The target is a DUF1707 domain-containing protein from Streptosporangiaceae, and the binder is a 63-residue minibinder.
Target sequence: MIVSDQAELRAGDRDRDRVAEKLRAAVGEGRITLDELTERLDHVYAARTYGELEALVADLPRNPAGERRPEPADELLLFTRGTRAVRKTGRWRVPPRITLDCTWRTAVVDFRHADCPHREIDMTVRCDSMFGDVIIRVPVGWRVVADEVTSGGWVRLKRVHNTPPVPPDPDGVVLRLSGHIGGDIWVRYHRPA
Starting binder sequence: NKEDEEDLKDFLEAMKDIFKGFAKYFRRLAENGGSPEEFMELFKNFMKAMMDAFKAFLKELNQ

Modelled complex:
Amino acid sequence: MIVSDQAELRAGDRDRDRVAEKLRAAVGEGRITLDELTERLDHVYAARTYGELEALVADLPRNPAGERRPEPADELLLFTRGTRAVRKTGRWRVPPRITLDCTWRTAVVDFRHADCPHREIDMTVRCDSMFGDVIIRVPVGWRVVADEVTSGGWVRLKRVHNTPPVPPDPDGVVLRLSGHIGGDIWVRYHRPA
Amino acid sequence: NKEDEEDLKDFLEAMKDIFKGFAKYFRRLAENGGSPEEFMELFKNFMKAMMDAFKAFLKELNQ
């Protein structure tokens, strides 16, 4: 999955490090010079959005021949763009890693009709406002694990709402949530129609 | 223009989400014995969210 249409998403330190490693690899492959690496690295660490980071590697191959590609094809980035909500619904192919970066808008990520070829999905949620919730819809039988999710502010109020109606299918998909939320996460379990 | 109309619609929906969140947390604090400090923090966060959403809207209009 390609996330280029989400160029306005604010980048984190892991995203900057990933681009920096790609630039260092490009030097080792002879595609850019050491002087150019130094110049581009300064811009990487000043970059604030995914679009700025993508521009710094736009002239480099996305998938060099003969290299295994777990990272770009294996990650989906979802983010609030301006005041527009994140809604990932309908048919889609689920990568093993998802990052959701949202604020003040409720986000919906719906796995009910998605094609999930993986037994495990890692989903990092970064929601820095208490007023945007995350609604995650999964089929009954999935196991949603949220013990790595932290919250700020009023920690004494329950923030992750995950009550499966039946025990998870032992062969079912495992969705592992991690990250930091200001609002709530609501896991909704849906039976087949 | 048409892009400005969509940006306004998205902004109004963001304001609706912020107000809904404020009401949700106000009720939960009241139901769980919220302190004056907690209600004040809720109000400060509400004002910050409204200002941040408005700034994002203005930035979108300038694109």
């Amino acid at each position: 999955m390609i996330v280029s249409d989400q160029a306005e998403l604010r980048a984190g330190d892991r995203d900057r490090d990933r681009v920096a490693e790609k630039l260092r690899a490009a030097v080792g492959e002879g595609r850019i010079t050491l002087d150019e690496l130094t110049e581009r690295l300064d811009h990487v660490y000043a970059a604030r959005t995914y679009g700025e980071l993508e521009a710094l590697v736009a002239d480099l191959p996305r998938n060099p021949a003969g290299e295994r590609r777990p990272e770009p094809a294996d990650e989906l980035l979802l983010f609030t763009r301006g005041t527009r909500a994140v809604r990932k619904t309908g048919r889609w192919r689920v990568p093993p890693r998802i990052t959701l970066d949202c604020t003040w808008r409720t986000a919906v990520v719906d796995f009910r009709h998605a094609d999930c070829p993986h037994r495990e999905i890692d989903m990092t949620v970064r929601c820095d406002s208490m007023f945007g919730d995350v609604i995650i819809r999964v089929p009954v039988g999935w196991r949603v694990v949220a013990d790595e999710v932290t919250s700020g502010g009023w920690v004494r109020l329950k923030r992750v709402h995950n009550t499966p109606p039946v025990p998870p299918d032992p062969d079912g998909v495992v969705l592992r949530l991690s990250g930091h939320i200001g609002g709530d996460i609501w896991v909704r379990y849906h039976r087949p129609a | 223009n048409k892009e400005d109309e969509e940006d306004l619609k998205d902004f109004l929906e963001a304001m609706k989400d912020i107000f809904k969140g404020f009401a949700k947390y106000f009720r939960r604090l009241a139901e769980n014995g919220g302190s004056p400090e907690e209600f004040m923090e809720l109000f400060k966060n509400f004002m910050k969210a409204m200002m941040d959403a408005f700034k994002a809207f203005l930035k979108e209009l300038n694109q």
The structures and binding effects discussed here all come from computation; none was measured.

Problem: The reference is always the best design so far, and for now that is the starting binder. The first variant is F11S+F22L, both mutations in the binder's helix 1. In the reference, F11 rests against the target's T83 and F22 against the target's F131. Can a small polar residue and a smaller greasy one replace two aromatic rings?

Solution: The variant is a poorer predicted binder, so the reference stands. S11 and L22 keep only marginal contact with T83 and F131, and binder A56 loses its contact with the target's G82. The likely reason is lost nonpolar surface, though the pair cannot show which mutation matters more.

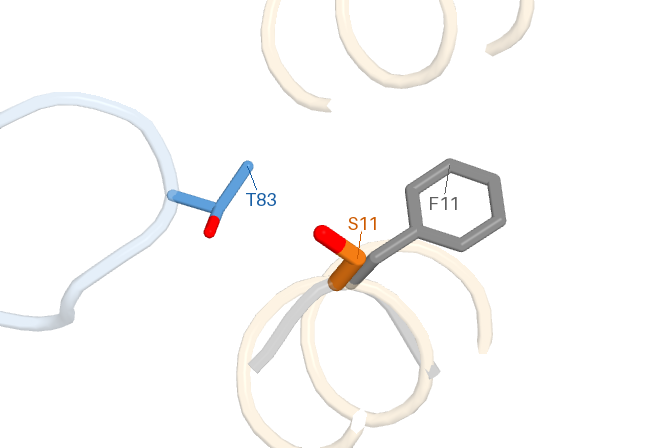
F11S in close-up near target residue T83, with the old side chain gray, the new one orange and the target blue. Throughout, dashed lines are the polar contacts of just the one model drawn; the text goes by what most predictions agree on, which may be fewer bonds.

Problem: A53 sits in helix 2 of the binder, its small side chain against the target's W104. The variant A53R puts a long, charged side chain there. Does the extra reach help?

Solution: It underperforms the reference in silico and is dropped. R53 still touches W104, but three helix 1 contacts disappear: F11 with T83, A14 with R105, and I18 with W104. Perhaps the larger side chain fits only at the expense of its neighbors.

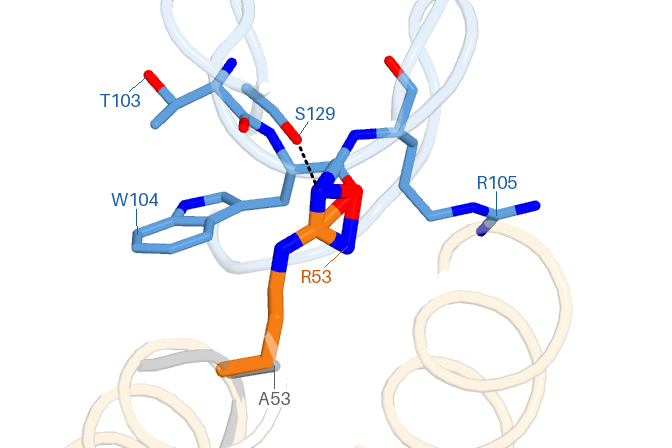
A53R in close-up, with target residues T103, W104, R105 and S129.

Problem: R28, in helix 1, forms a salt bridge with the target's D184 and hydrogen-bonds to the backbone of the target's K158. R28Y gives up the positive charge for an aromatic ring. What is that trade worth?

Solution: Almost nothing either way: the variant ranks about level with the reference, which is kept. Y28 lies against the target's R156 and L157 instead. The new aromatic contacts may roughly offset the lost charge pairing, though contacts shift elsewhere in the interface too.

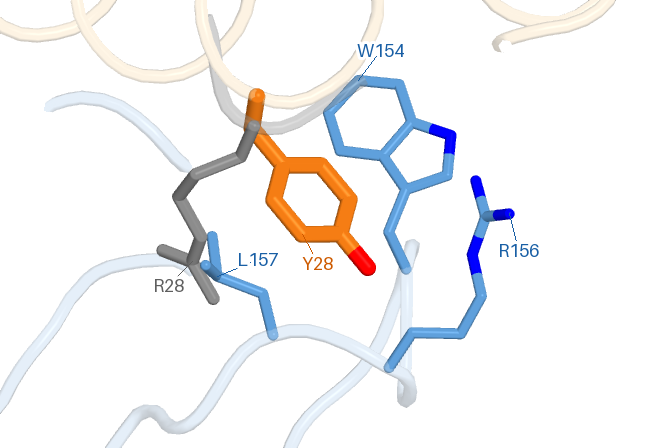
R28Y in close-up, with target residues W154, R156 and L157.

Problem: D17, in the middle of helix 1, makes a salt bridge with the target's R105 and a hydrogen bond to the backbone of T106. D17N keeps nearly the same size and removes the charge. Is the charge essential?

Solution: By the model, the variant is about as likely to bind as the reference, which does not change. N17 loses the contact with R105 but hydrogen-bonds to T106 and to the backbone of the target's W104 and F131. New polar contacts plausibly make up for the missing charge pair.

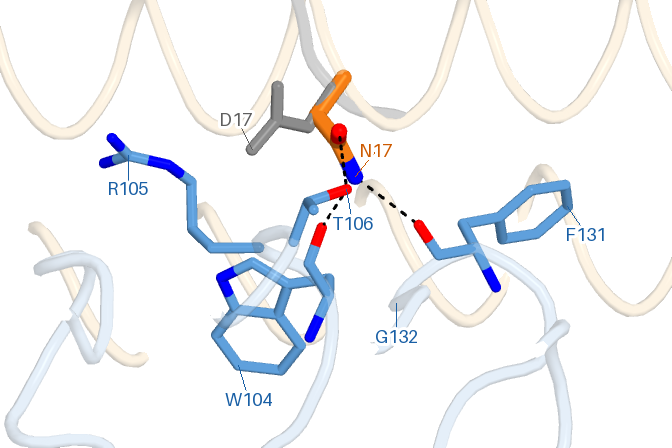
D17N in close-up, with target residues W104, R105, T106, F131 and G132.

Problem: E13Y+I18V changes two helix 1 positions. E13 lies only at the edge of the target's R105, while I18 is in firm contact with the target's W104 and F131. What happens when the first grows and the second shrinks?

Solution: The predicted effect is negative, and neither mutation is carried forward. Y13 now rests on R105, but V18 reaches only F131 and no longer W104. The smaller V18 may cover too little nonpolar surface, although the pairing leaves the blame unassigned.

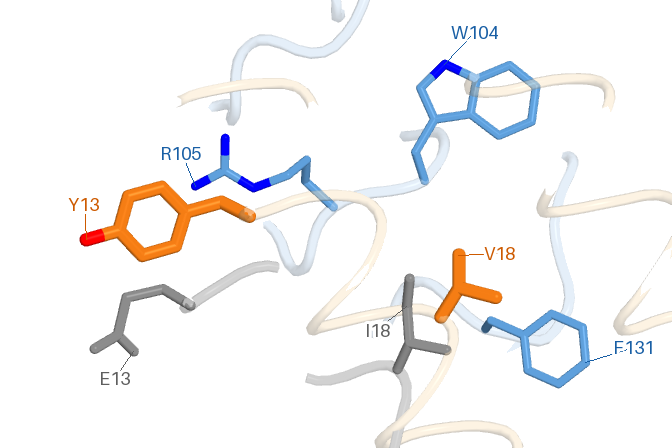
E13Y and I18V in close-up, with target residues W104, R105 and F131.

Problem: Back to A53, the small helix 2 residue against the target's W104. A53P keeps the side chain compact and nonpolar, but proline is an unusual residue inside a helix. Does compactness suffice?

Solution: This variant ranks worse than the reference, and A53 stays. P53 has only slight contact with T83 and W104, and binder F46 loses its hold on the target's F131. Proline's poor fit within a helix is a likely cause.

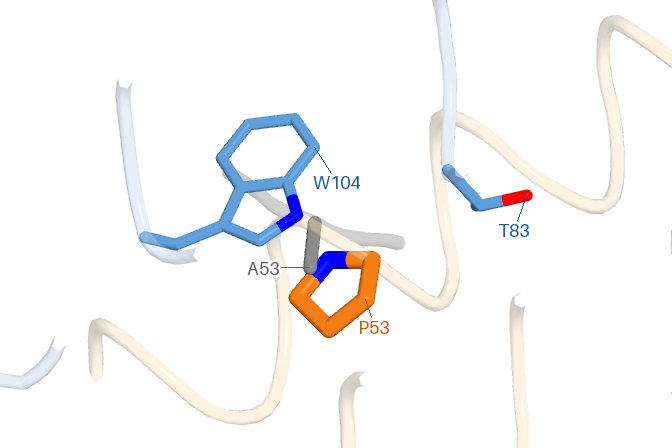
A53P in close-up, with target residues T83 and W104.

Problem: I18Y+Q63M offers the target's W104 and F131 an aromatic ring in place of the greasy I18. The other mutation is at the binder's end, where Q63 has no steady contact with the target. Does a larger side chain at position 18 improve on isoleucine?

Solution: The model makes it less likely to bind, so I18 and Q63 remain. Y18 touches both W104 and F131 and even hydrogen-bonds to the backbone of W104, yet F11, A53 and A56 lose their contacts with T83, W104 and G82. Tyrosine's bulk may disturb its surroundings; M63 still touches nothing steadily, but its share was not tested alone.

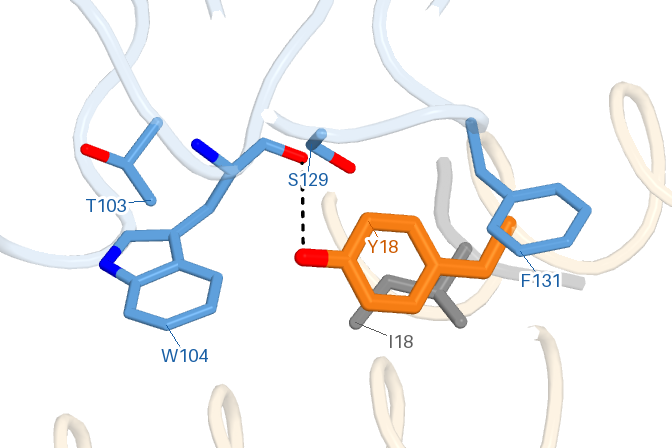
I18Y in close-up, with target residues T103, W104, S129 and F131.

Problem: D17 returns, with its salt bridge to the target's R105 and its hydrogen bond to the backbone of T106. Asparagine held its own here; D17Y instead brings in a large aromatic side chain. Can the ring do the same job?

Solution: It is a poorer predicted binder, and D17 is retained. Y17 lies against R105 and T106 without the former hydrogen bond or salt bridge. Binder D10 now pairs with R105, but F11 leaves T83. Since N17 also lacked the charge at no clear cost, tyrosine's size is the likelier trouble.

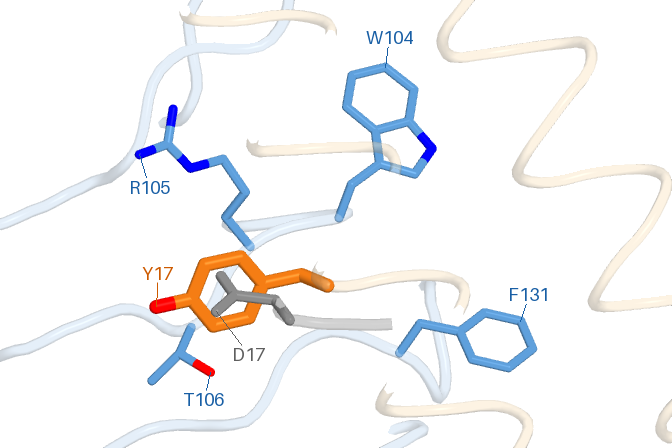
D17Y in close-up, with target residues W104, R105, T106 and F131.

Problem: A14D+Y25Q makes two helix 1 positions more polar. A14 touches the target's R105. Y25 lies against M130, W154 and R159 and hydrogen-bonds to R159 and D184. Will added polarity pay?

Solution: The variant underperforms in silico, and the reference keeps A14 and Y25. D14 does gain a salt bridge with R105 and a hydrogen bond to W104. Q25, however, no longer touches W154 or R159, and D10 loses its contacts with the target's R84. Losing the aromatic ring is a plausible cause, but the two mutations came together.

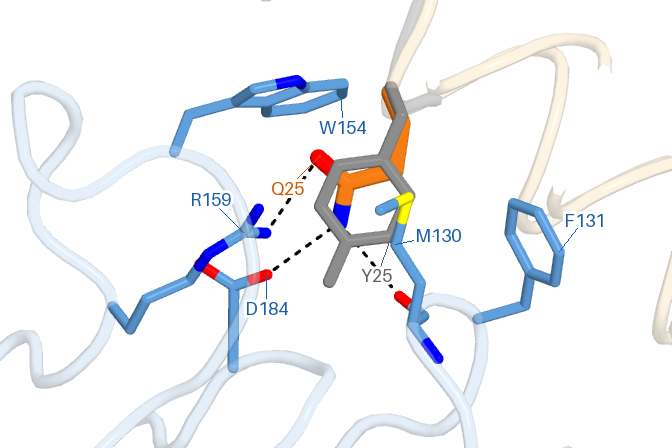
Y25Q in close-up, with target residues M130, F131, W154, R159 and D184.

Problem: F57, in helix 2, only grazes the target's T83. F57L exchanges the ring for a smaller nonpolar side chain. How much should such a peripheral change matter?

Solution: Very little: the prediction is about even, and F57 stays. L57 grazes T83 just as before, while A14 picks up a contact with the target's W104. A position with so little contact probably has little to lose.

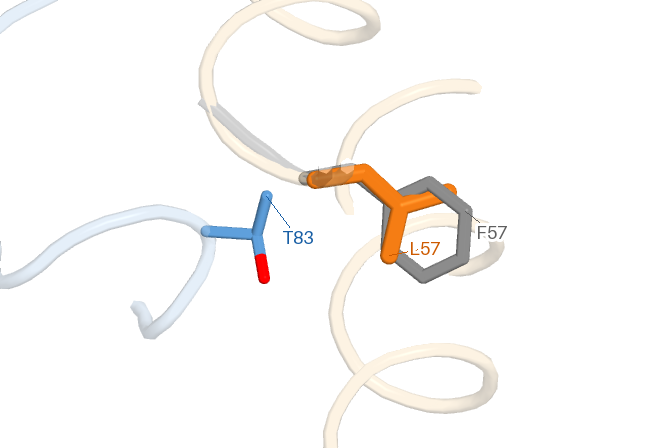
F57L in close-up, near target residue T83.

Problem: F22Y+A49H alters two residues, one on each helix, that both rest on the target's F131. Each becomes more polar, and position 49 also becomes much larger. Can F131 accommodate both?

Solution: The variant ranks far worse than the reference, and both mutations are discarded. Y22 and H49 still touch F131, and H49 adds a hydrogen bond to the target's S129, so the contacts alone do not explain so large a drop. Extra polarity and bulk beside a greasy ring may contribute, but the two effects cannot be separated.

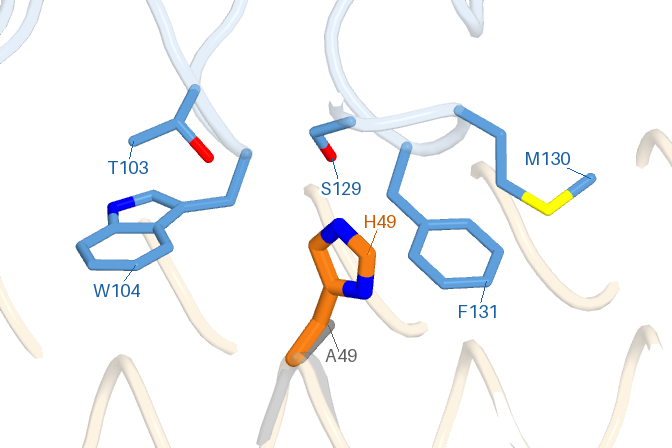
A49H in close-up, with target residues T103, W104, S129, M130 and F131.

Problem: K24, in helix 1, forms salt bridges with two acidic target residues, D133 and D184. K24A removes the charge and most of the side chain. Can the interface spare this lysine?

Solution: The model says not: the predicted effect is negative, and K24 is kept. A24 has no steady contact with the target, and D17 loses its hydrogen bond to the backbone of T106. The simplest inference is that two acids are left without their positive partner.

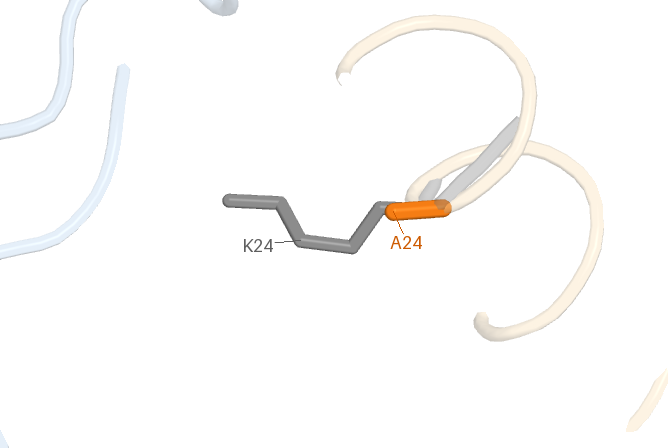
K24A in close-up, with no target residue near enough to be drawn.

Problem: Y25W+D52E joins a larger aromatic residue in helix 1 to a slightly longer acid in helix 2. Y25 touches the target's M130, W154 and R159 and hydrogen-bonds to R159 and D184; D52 lies against W104. Is the larger ring worth the risk to those hydrogen bonds?

Solution: This variant outperforms the reference in silico and becomes the new reference, with both mutations carried forward. W25 keeps M130, W154 and R159 and hydrogen-bonds to the backbone of M130, while E52 has only a light touch on W104. Tryptophan's broad aromatic surface may suit this patch, but D52E could also have contributed.

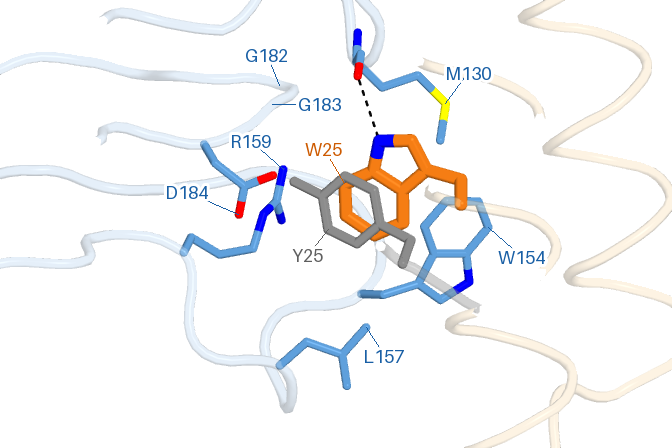
Y25W in close-up, with target residues M130, W154, L157, R159, G182, G183 and D184.

Problem: D10, near the start of helix 1, touches the target's T83 and R84 and forms a salt bridge with R84. D10N, made on the new reference, removes the charge and leaves the size almost unchanged. What does losing a salt bridge cost?

Solution: Here, nothing by the model's account: the variant is a better predicted binder, and N10 joins W25 and E52 in the reference. N10 touches only T83. Elsewhere, E13 gains a salt bridge with R105, E52 a hydrogen bond to W104, and A49 a contact with W104. Those gains may outweigh the lost pair, though the contacts do not show why they arise.

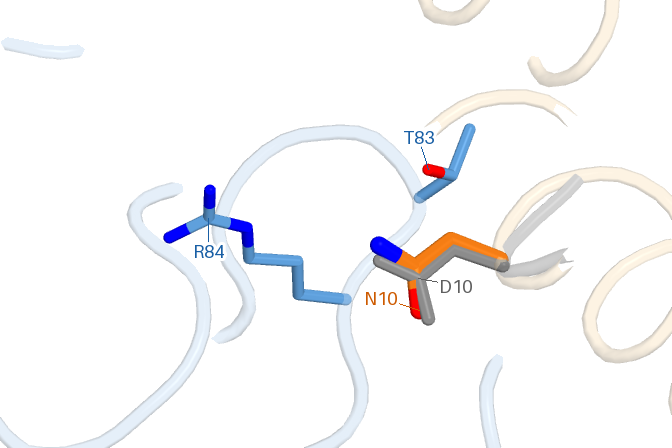
D10N in close-up, with target residues T83 and R84.

Problem: In the current reference, F11 makes only slight contact with the target's T83. F11Y keeps the ring and adds a hydroxyl group. Does that polar group find a use?

Solution: Apparently not: the variant and the reference are nearly tied, and F11 stays. Y11 has the same slight contact with T83 and gains no hydrogen bond, which fits the flat result.

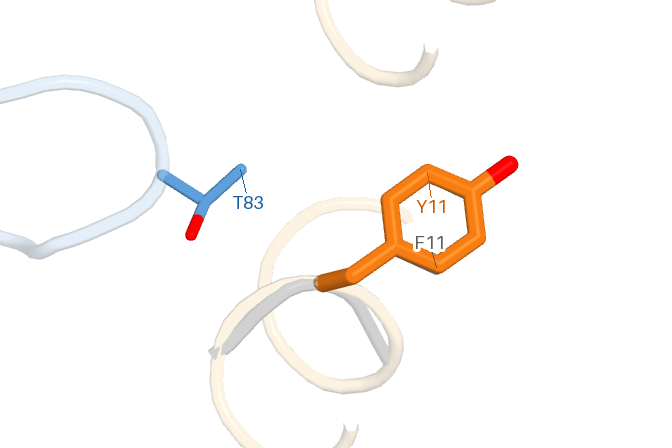
F11Y in close-up, near target residue T83.

Problem: F57 still only skims the target's T83 from helix 2. Leucine made little difference there, and F57Y now tests a polar ring. Does it do any more?

Solution: The prediction barely moves, so F57 remains. Y57 also skims T83. W25 gains F131 and A56 gains W104, but L42 loses W154; these small shifts may simply balance.

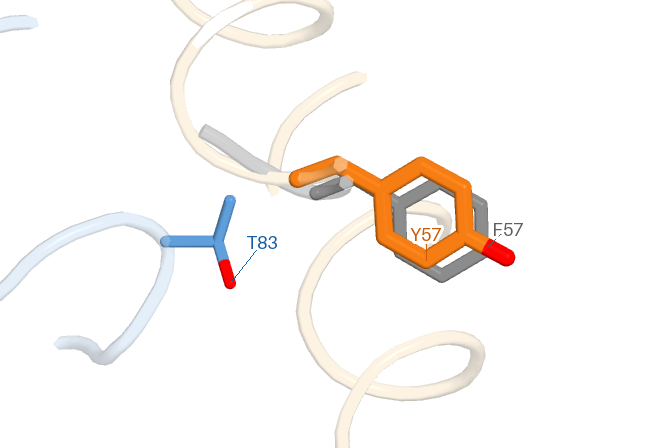
F57Y in close-up, near target residue T83.

The best design overall is therefore the starting binder with Y25W+D52E+D10N, and it is a better predicted binder than the start.
Final binder sequence: NKEDEEDLKNFLEAMKDIFKGFAKWFRRLAENGGSPEEFMELFKNFMKAMMEAFKAFLKELNQ

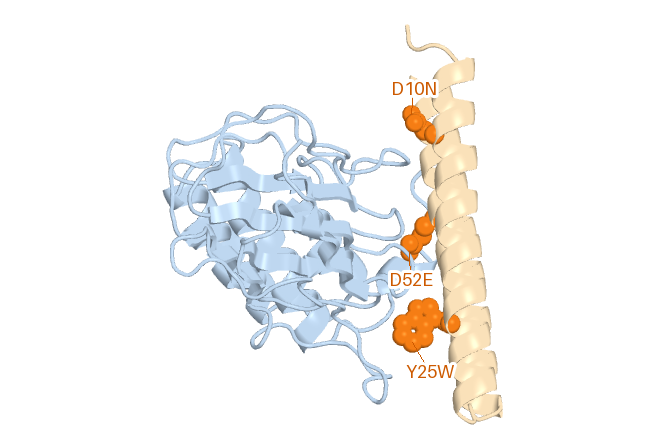
The whole final complex, with the target pale blue, the binder pale orange and the side chains that differ from the start shown as orange spheres.

What does this target want from a binder? The predictions favor two helices that cover the target's W104, F131, M130 and W154 with nonpolar side chains, ringed by well-placed charges. Position 25 favors a large aromatic residue, tryptophan above all, though its evidence comes from paired mutations. Position 24 needs a positive charge facing D133 and D184. Position 17 suits a compact polar residue, charged or not, and tyrosine is best avoided. Position 53 should stay small and helix-friendly: both arginine and proline do worse. Isoleucine looks best at 18, phenylalanine at 22 and alanine at 49, but each was changed only alongside another residue. At position 10, asparagine is favored over aspartate, a reminder that a visible salt bridge is not always worth keeping. Positions 28 and 57 tolerate the changes tried, as does 11 when its ring is kept. L42, N45 and F46 also touch the central patch but were never varied, so their needs remain open.